A glycine in a surface loop, just past the end of an acid-rich helix, marks this site on a response regulator from Alphaproteobacteria. A second loop and the target's C-terminal end complete the surface, and the binder is a nanobody.

Target sequence: MAGQTAPPLRLQNVRVLLVEDESLIGMLLELAFVEAGATVIGPLSQLEDAVLAAQEDSFDVAVLDVDLNGKDAYPAADVLEDRGIPFVFHTGHGTKRELRASYPTAPVIKKPTPPEEIITQLAKLV

Starting nanobody: QVQLVESGGGLVQPGRSLRLSCAASGYTGIFNVAAWYRQAPGKQRELVASIYRNDYKMYADSVKGRFTISRDNGKNTVYLQMNSLKPEDTAVYYCNVNLRRYWGQGTQVTVSS

Computed backbone of the complex, before any changes:
Amino acid sequence: MAGQTAPPLRLQNVRVLLVEDESLIGMLLELAFVEAGATVIGPLSQLEDAVLAAQEDSFDVAVLDVDLNGKDAYPAADVLEDRGIPFVFHTGHGTKRELRASYPTAPVIKKPTPPEEIITQLAKLV
Amino acid sequence: QVQLVESGGGLVQPGRSLRLSCAASGYTGIFNVAAWYRQAPGKQRELVASIYRNDYKMYADSVKGRFTISRDNGKNTVYLQMNSLKPEDTAVYYCNVNLRRYWGQGTQVTVSS
Repeated sequence: MAGQTAPPLRLQNVRVLLVEDESLIGMLLELAFVEAGATVIGPLSQLEDAVLAAQEDSFDVAVLDVDLNGKDAYPAADVLEDRGIPFVFHTGHGTKRELRASYPTAPVIKKPTPPEEIITQLAKLV
Repeated sequence: QVQLVESGGGLVQPGRSLRLSCAASGYTGIFNVAAWYRQAPGKQRELVASIYRNDYKMYADSVKGRFTISRDNGKNTVYLQMNSLKPEDTAVYYCNVNLRRYWGQGTQVTVSS
């Protein structure tokens, strides 16, 4: 039987840490990432949980909301930087200039953005 | 443990080329991300180029079209080909692997007549 291999899903075998405080947005992103072939850790809505997951869990890439219930997600981003795990920011505020100064390799994706574009950015990092 | 050693810097005239190398010893596997940064005297360190595990590359606007980042996974080495050098490219260039985890000591590039 001649094998016809489908192309891999865009995030096939990719483990994604998802940090998002809005539950509907988090659920929609989770579903979109899973449909793209990913395993999702989260969505995590609390900074403390995000920091613990960033420290302890095994994953390949992360999506970080900058504002988690009024707290900045930078402590989690710092852990990812220290571990050498790439990530994107998905944020409704903050300037790209400020984030690029502190996190030069992290793409900044402004809300609202279709999940497809976020998947495209994640695929570039893995 | 992991050590990054840069080489290939030097004094060159404007318009010339240099190729920087960064050899990683003690590292096993493929880098999640490797990058070159530079710091000119009195200025903040800036990202020049980065290359990801899947070979996706990003460049600072000031070097796009002139510099090329690449890697040789068999040698655990990252390169920066710098063409059409300008005096503004004068800086210490630092190799970086996996974001904040591993940094080299830097190699001086001076572009002057």

Structures and effects on binding are all computed, reflecting how a prediction model judges the interface, and none is measured. Numbering runs sequentially along each chain and follows no antibody scheme. Each round alters the best design so far, and its changes carry forward only if it beats that design.

## Round 1: N54S

Problem: Asn54 in the binder's CDR2 hydrogen-bonds to the backbone of target Ala123, Lys124 and Val126. What does N54S do?

Solution: The variant is predicted to bind far worse, and the model cannot place it reliably. In this loop as it stands, the shorter serine may be unable to replace the amide's bonds.

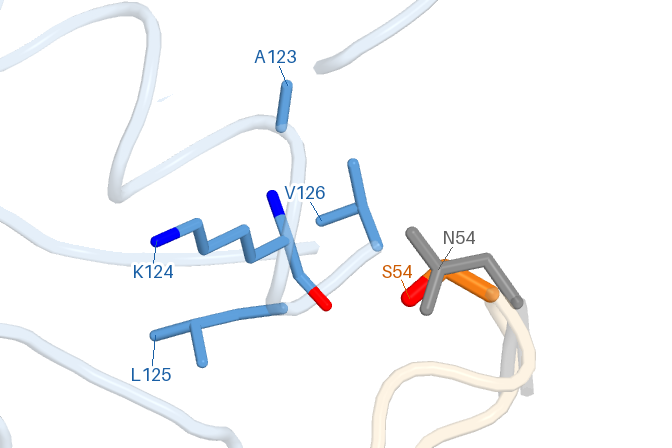
N54S is overlaid on the earlier pose near target Ala123 to Val126, with the old side chain gray, the new one orange and the target blue. Each close-up shows one of several predicted models, with close polar atoms joined by dashes; the text counts only contacts that most of the models share.

## Round 2: N54S/N98L/L99N

Problem: In CDR3, Asn98 rests on target Gly84, and Leu99 lies against target Glu81, Gly84, Ile85 and Thr105. How does N54S/N98L/L99N fare, swapping these two while shortening Asn54 at the target's tail?

Solution: It scores far below the start, with no dependable binding mode. N54S alone does likewise, so the swap's own effect is unknown.

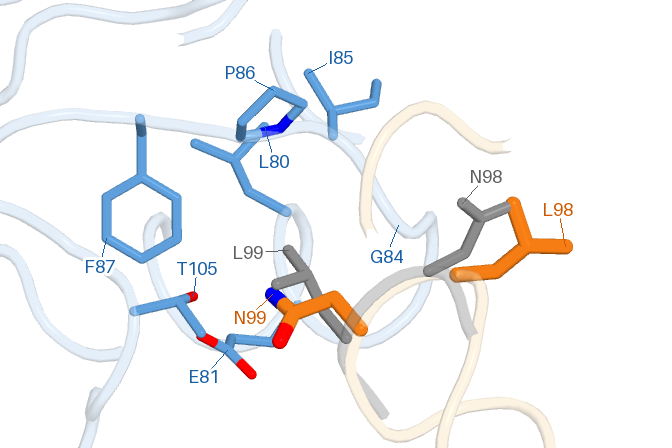
N98L/L99N is overlaid on the earlier pose near target Glu81, Gly84, Ile85 and Thr105.

## Round 3: L99G

Problem: What happens when L99G removes the binder side chain nestled between target Glu81, Gly84, Ile85 and Thr105?

Solution: The change is predicted to destabilize the complex greatly, leaving its geometry uncertain. Glycine probably leaves a gap where leucine buries nonpolar surface, and may also loosen CDR3.

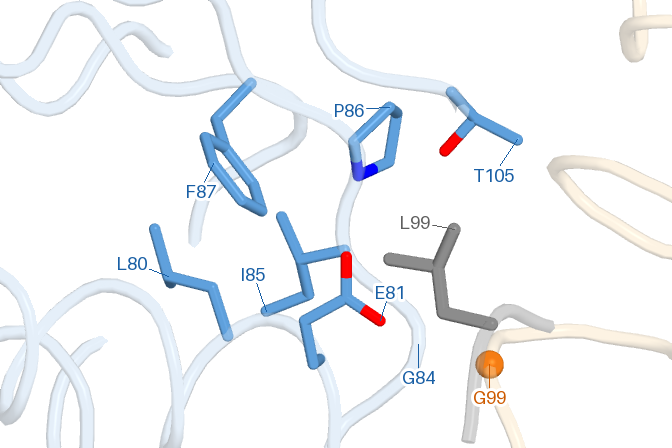
L99G is overlaid on the earlier pose near target Glu81, Gly84, Ile85 and Thr105.

## Round 4: R101Q

Problem: Arg101 in CDR3 lies along target Asp82, Arg83 and Gly84. How does R101Q compare?

Solution: It is predicted to bind more tightly and becomes the best design so far. Gln101 stays against target Arg83 and Gly84 and adds a hydrogen bond to the Arg83 backbone. A neutral amide plausibly suits the exposed backbone at this helix end.

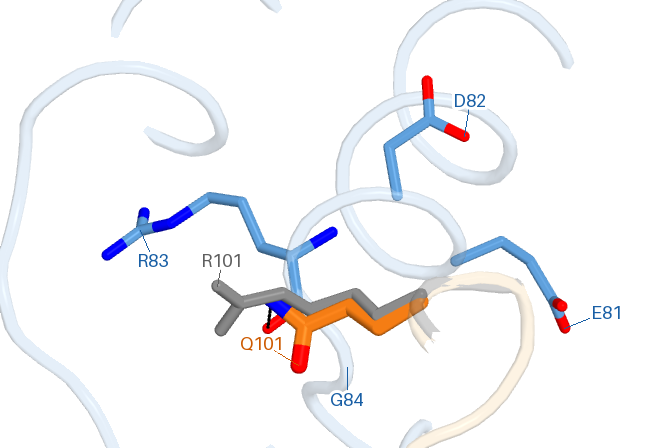
R101Q is shown beside target Asp82, Arg83 and Gly84.

## Round 5: N54S

Problem: With Gln101 in place, binder Asn54 bonds to the backbone of target Ala123 and Val126 and touches Lys124. What does N54S do here?

Solution: Binding is predicted to be much weaker, and no clear arrangement emerges. The glutamine in CDR3 apparently cannot offset this change in CDR2.

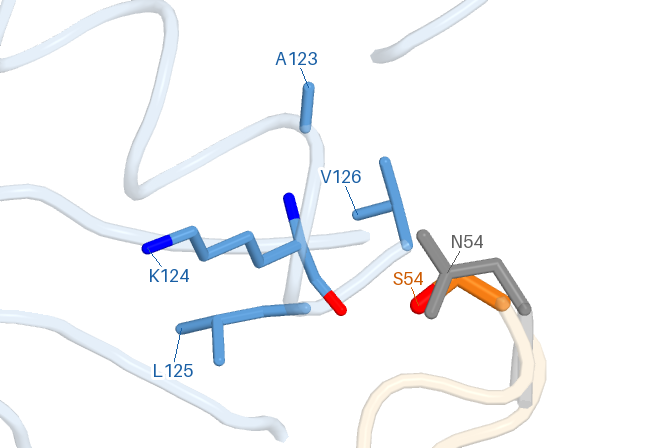
N54S is overlaid on the earlier pose near target Ala123 to Val126.

## Round 6: Y56R

Problem: Tyr56 in CDR2 leans on target Lys124. What follows from Y56R?

Solution: The variant falls far behind in the prediction and cannot be docked with confidence. An aromatic ring can cradle lysine's hydrocarbon stem, whereas arginine likely brings charge repulsion.

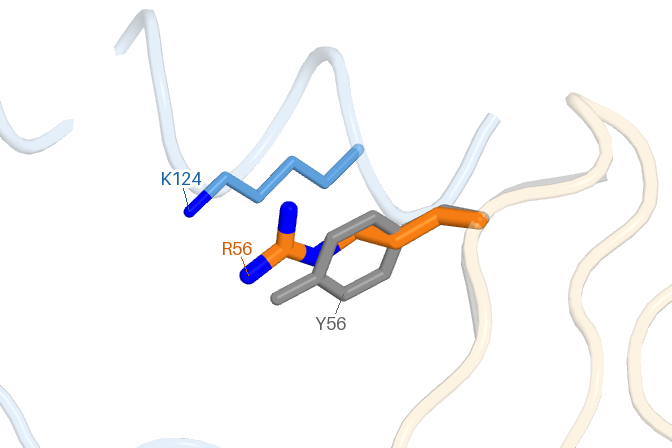
Y56R is overlaid on the earlier pose beside target Lys124.

## Round 7: N98D

Problem: Binder Asn98 sits against target Gly84. What does N98D, similar in shape but negatively charged, do?

Solution: It is predicted to bind better, so Asp98 joins Gln101 in the best design so far. The aspartate only grazes target Glu81 and Gly84, and these contacts do not explain the gain.

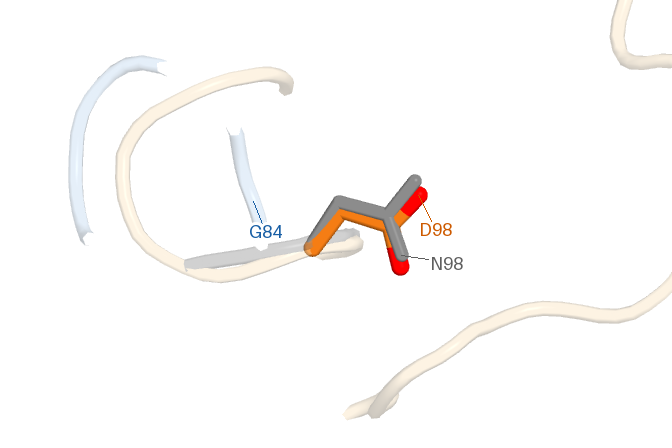
N98D is shown beside target Gly84.

## Round 8: S50L/N54Y/Q101S

Problem: Binder Ser50 brushes target Thr105, Asn54 bonds to the backbone of target Ala123 and Val126, and Gln101 now bonds to that of target Asp82 and Arg83. How does S50L/N54Y/Q101S fare?

Solution: It is predicted to bind much worse, without a credible placement. Leucine and tyrosine may crowd CDR2, and serine may fall short of the helix end, but their effects cannot be separated.

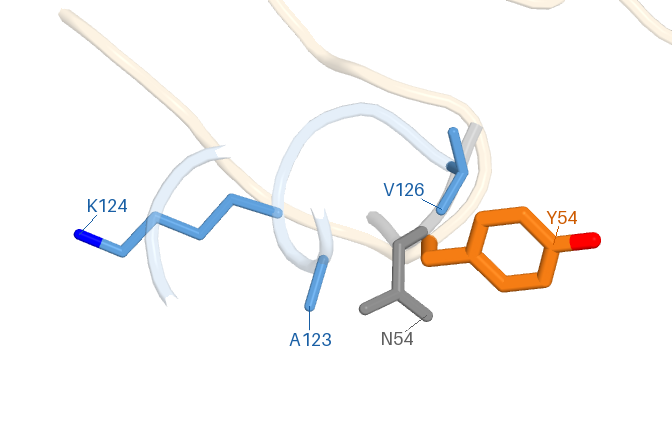
N54Y is overlaid on the earlier pose near target Ala123, Lys124 and Val126.

## Round 9: Y52D/Y56F/R100K

Problem: Binder Tyr52 bonds to the backbone of target Thr105 and touches Leu125, while Tyr56 meets target Lys124. Arg100 in CDR3 forms salt bridges with target Asp78 and Glu81. What does Y52D/Y56F/R100K do?

Solution: It scores far below the best design so far, and its position is unresolved. Losing the ring at 52 is the most drastic change chemically, though the milder two could contribute.

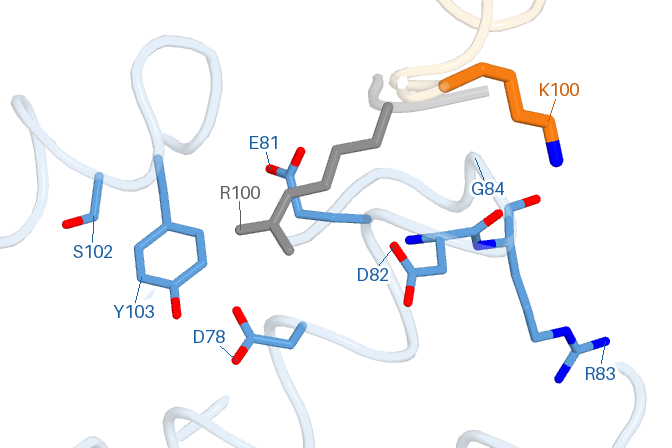
R100K is overlaid on the earlier pose near target Asp78, Glu81 and Asp82.

## Round 10: N54S

Problem: Binder Asn54 still holds the backbone of target Ala123 and Val126. How does N54S fare alongside Asp98 and Gln101?

Solution: Once more it is predicted to bind far more weakly, with no trustworthy structure. The CDR3 changes seemingly do not make up for the missing amide.

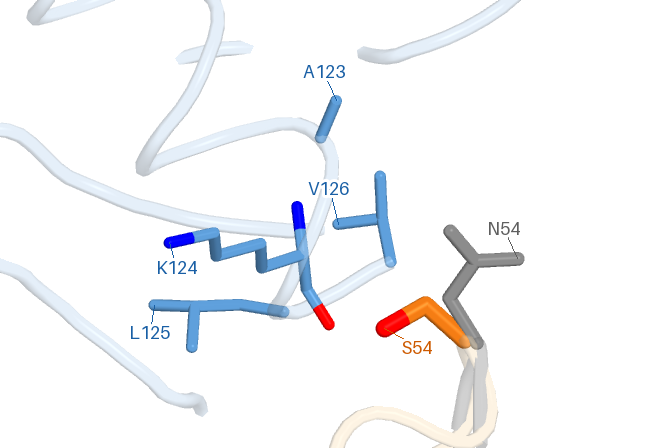
N54S is overlaid on the earlier pose near target Ala123 to Val126.

## Round 11: R53N

Problem: Arg53 in CDR2 lies against Val126, the target's last residue. What is the effect of R53N?

Solution: The prediction puts it far behind and settles on no convincing complex. Asparagine is probably too short to cover the valine, and it gives up a positive charge near the chain's terminal carboxylate.

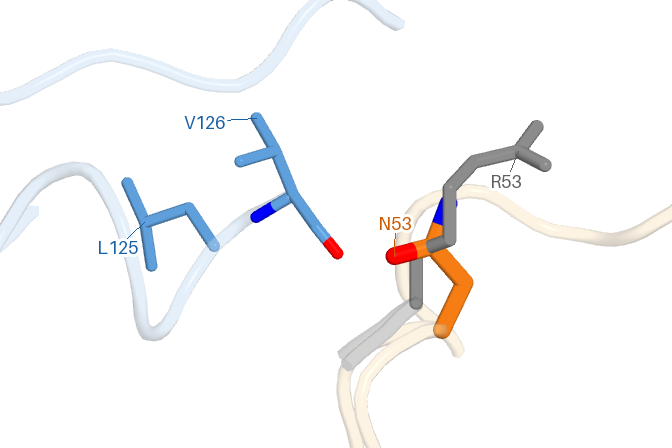
R53N is overlaid on the earlier pose near target Leu125 and Val126.

## Round 12: Y52R

Problem: Binder Tyr52 spans from the backbone of target Thr105 to Leu125. How does Y52R compare?

Solution: It is predicted to destabilize the complex severely, and the docking becomes uncertain. Arginine has length and can donate hydrogen bonds, but a flexible, charged chain likely suits the leucine less than a rigid ring does.

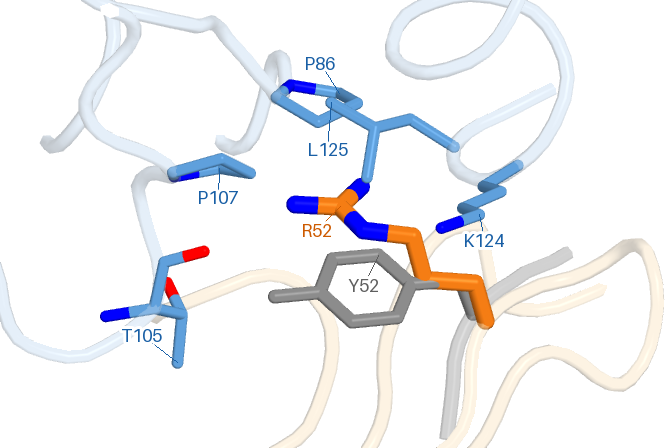
Y52R is overlaid on the earlier pose near target Thr105, Lys124 and Leu125.

## Round 13: Q101N

Problem: Binder Gln101 bonds to the backbone of target Asp82 and Arg83. What happens when Q101N shortens it by one carbon?

Solution: The variant is predicted to bind far worse and has no reliable pose. Reach seems to matter, since both glutamine and the longer arginine can lie along this helix end.

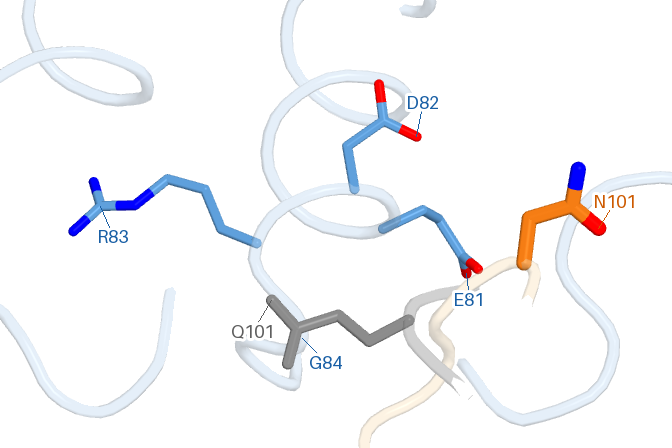
Q101N is overlaid on the earlier pose near target Asp82, Arg83 and Gly84.

## Round 14: N54S/D55G/Q101R

Problem: Binder Asn54 bonds to the backbone of target Ala123 and Val126, its neighbor Asp55 makes no lasting contact, and Gln101 bonds to the backbone of target Asp82 and Arg83. What does N54S/D55G/Q101R do?

Solution: It comes out ahead in the prediction, and all three changes carry forward. Ser54 touches target Lys124 and bonds to its backbone, Gly55 makes no steady contact, and Arg101 again lines target Asp82, Arg83 and Gly84. Since N54S fares badly alone, glycine may let CDR2 bend to accommodate serine, but no variant isolates D55G.

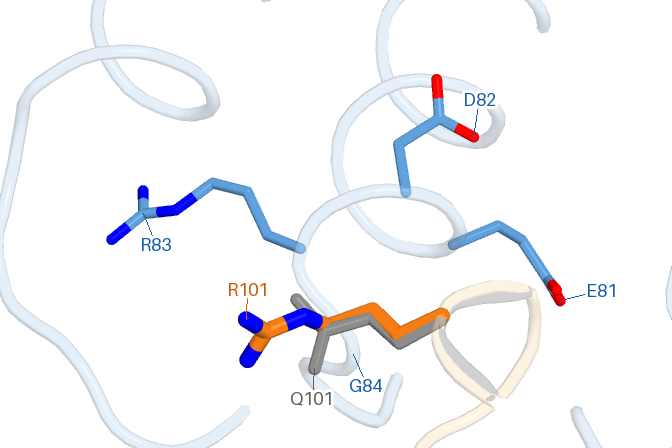
Q101R is shown beside target Asp82, Arg83 and Gly84.

## Round 15: R100N

Problem: Binder Arg100 pairs its charge with target Asp78 and Glu81, and also bonds to Glu81 backbone to backbone. What does R100N do?

Solution: It is predicted to bind more weakly. Asn100 keeps the backbone bond and gains a hydrogen bond to target Asp82, but the salt bridges disappear. This acidic helix probably prefers a long, positive partner.

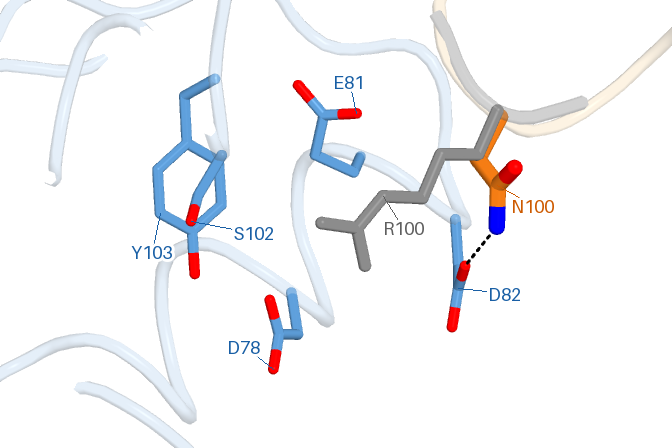
R100N is shown beside target Asp78, Glu81 and Asp82.

## Round 16: S54G/D98A/R101D

Problem: Binder Ser54 bonds to the backbone of target Lys124, Asp98 grazes target Glu81 and Gly84, and Arg101 lines target Asp82 to Gly84. How does S54G/D98A/R101D fare?

Solution: It scores far below the best design so far, and the nanobody docks differently. Gly54 and Asp101 make no lasting contact, and Ala98 only skims target Asp82. Repulsion between Asp101 and the acidic helix is plausible, though no single change can be blamed.

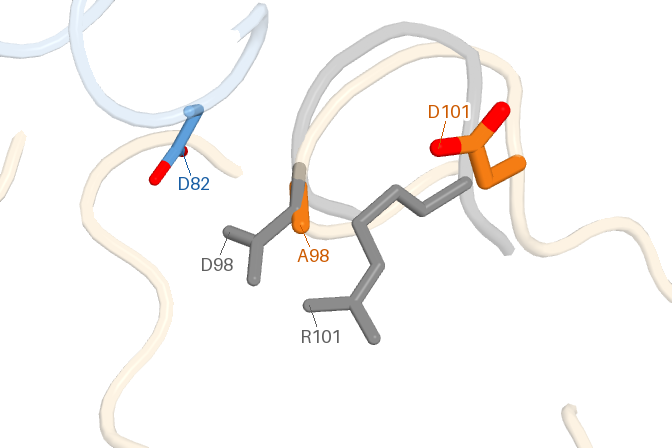
D98A/R101D is shown near target Asp82, with the old binder laid onto the new pose.

## Round 17: R53K

Problem: Binder Arg53 covers target Val126. What comes of R53K, which keeps the charge?

Solution: The lysine variant is predicted to bind worse. Lys53 merely brushes target Leu125 and Val126, and binder Ser54 no longer rests on target Lys124, although binder Asp98 settles against target Gly84. Charge alone appears insufficient, and arginine's broad, flat tip may supply the fit.

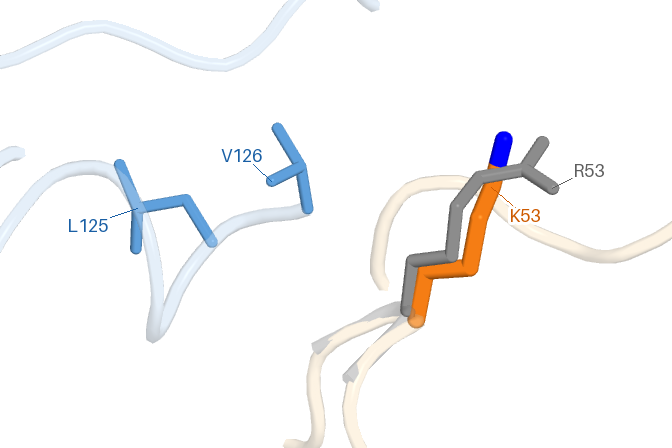
R53K is shown beside target Leu125 and Val126.

## Round 18: Y52H

Problem: Binder Tyr52 still links the backbone of target Thr105 with Leu125. What does Y52H, with its smaller ring, do?

Solution: Predicted binding is far weaker, and the model finds no secure placement. Histidine likely lacks the reach and nonpolar surface to serve both partners.

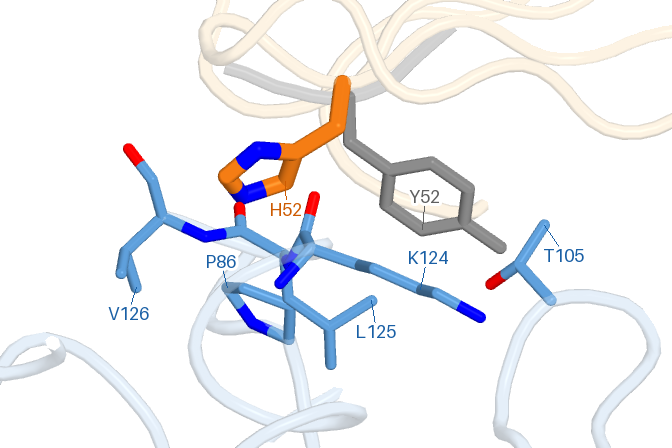
Y52H is overlaid on the earlier pose near target Thr105, Lys124 and Leu125.

## What the target wants

The best design overall comes from round 14 and differs from the start by N54S/D55G/N98D. It is predicted to bind far better than the start, with a confidently modelled interface.

Final nanobody: QVQLVESGGGLVQPGRSLRLSCAASGYTGIFNVAAWYRQAPGKQRELVASIYRSGYKMYADSVKGRFTISRDNGKNTVYLQMNSLKPEDTAVYYCNVDLRRYWGQGTQVTVSS

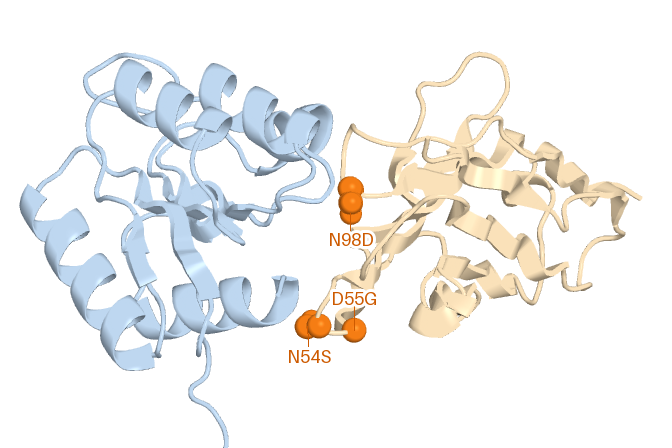
The final complex has the target in pale blue, the binder in pale orange and the side chains that differ from the start as orange spheres.

In CDR3, the predictions favor nonpolar Leu99 against target Gly84 and Ile85, and Arg100 facing target Asp78 and Glu81. Binder position 101 suits a long polar side chain, glutamine or arginine, along the helix end. Aspartate is preferred to asparagine at 98, for reasons the contacts leave unclear.

In CDR2, they favor Tyr52 between target Thr105 and Leu125, Arg53 on target Val126, and the ring of Tyr56 against target Lys124. Position 54 suits a small hydrogen-bonding residue at the tail's backbone, with serine succeeding only in the design that also has Gly55. Binder Asn32 bonds to the backbone of target Gly84, and framework Tyr37 and Leu47 cover target Pro104, though these three go untested.

The predictions argue against removing the side chain at 99, shortening those at 53, 100 or 101, replacing Tyr52, or placing a positive charge at 56 beside the target's lysine.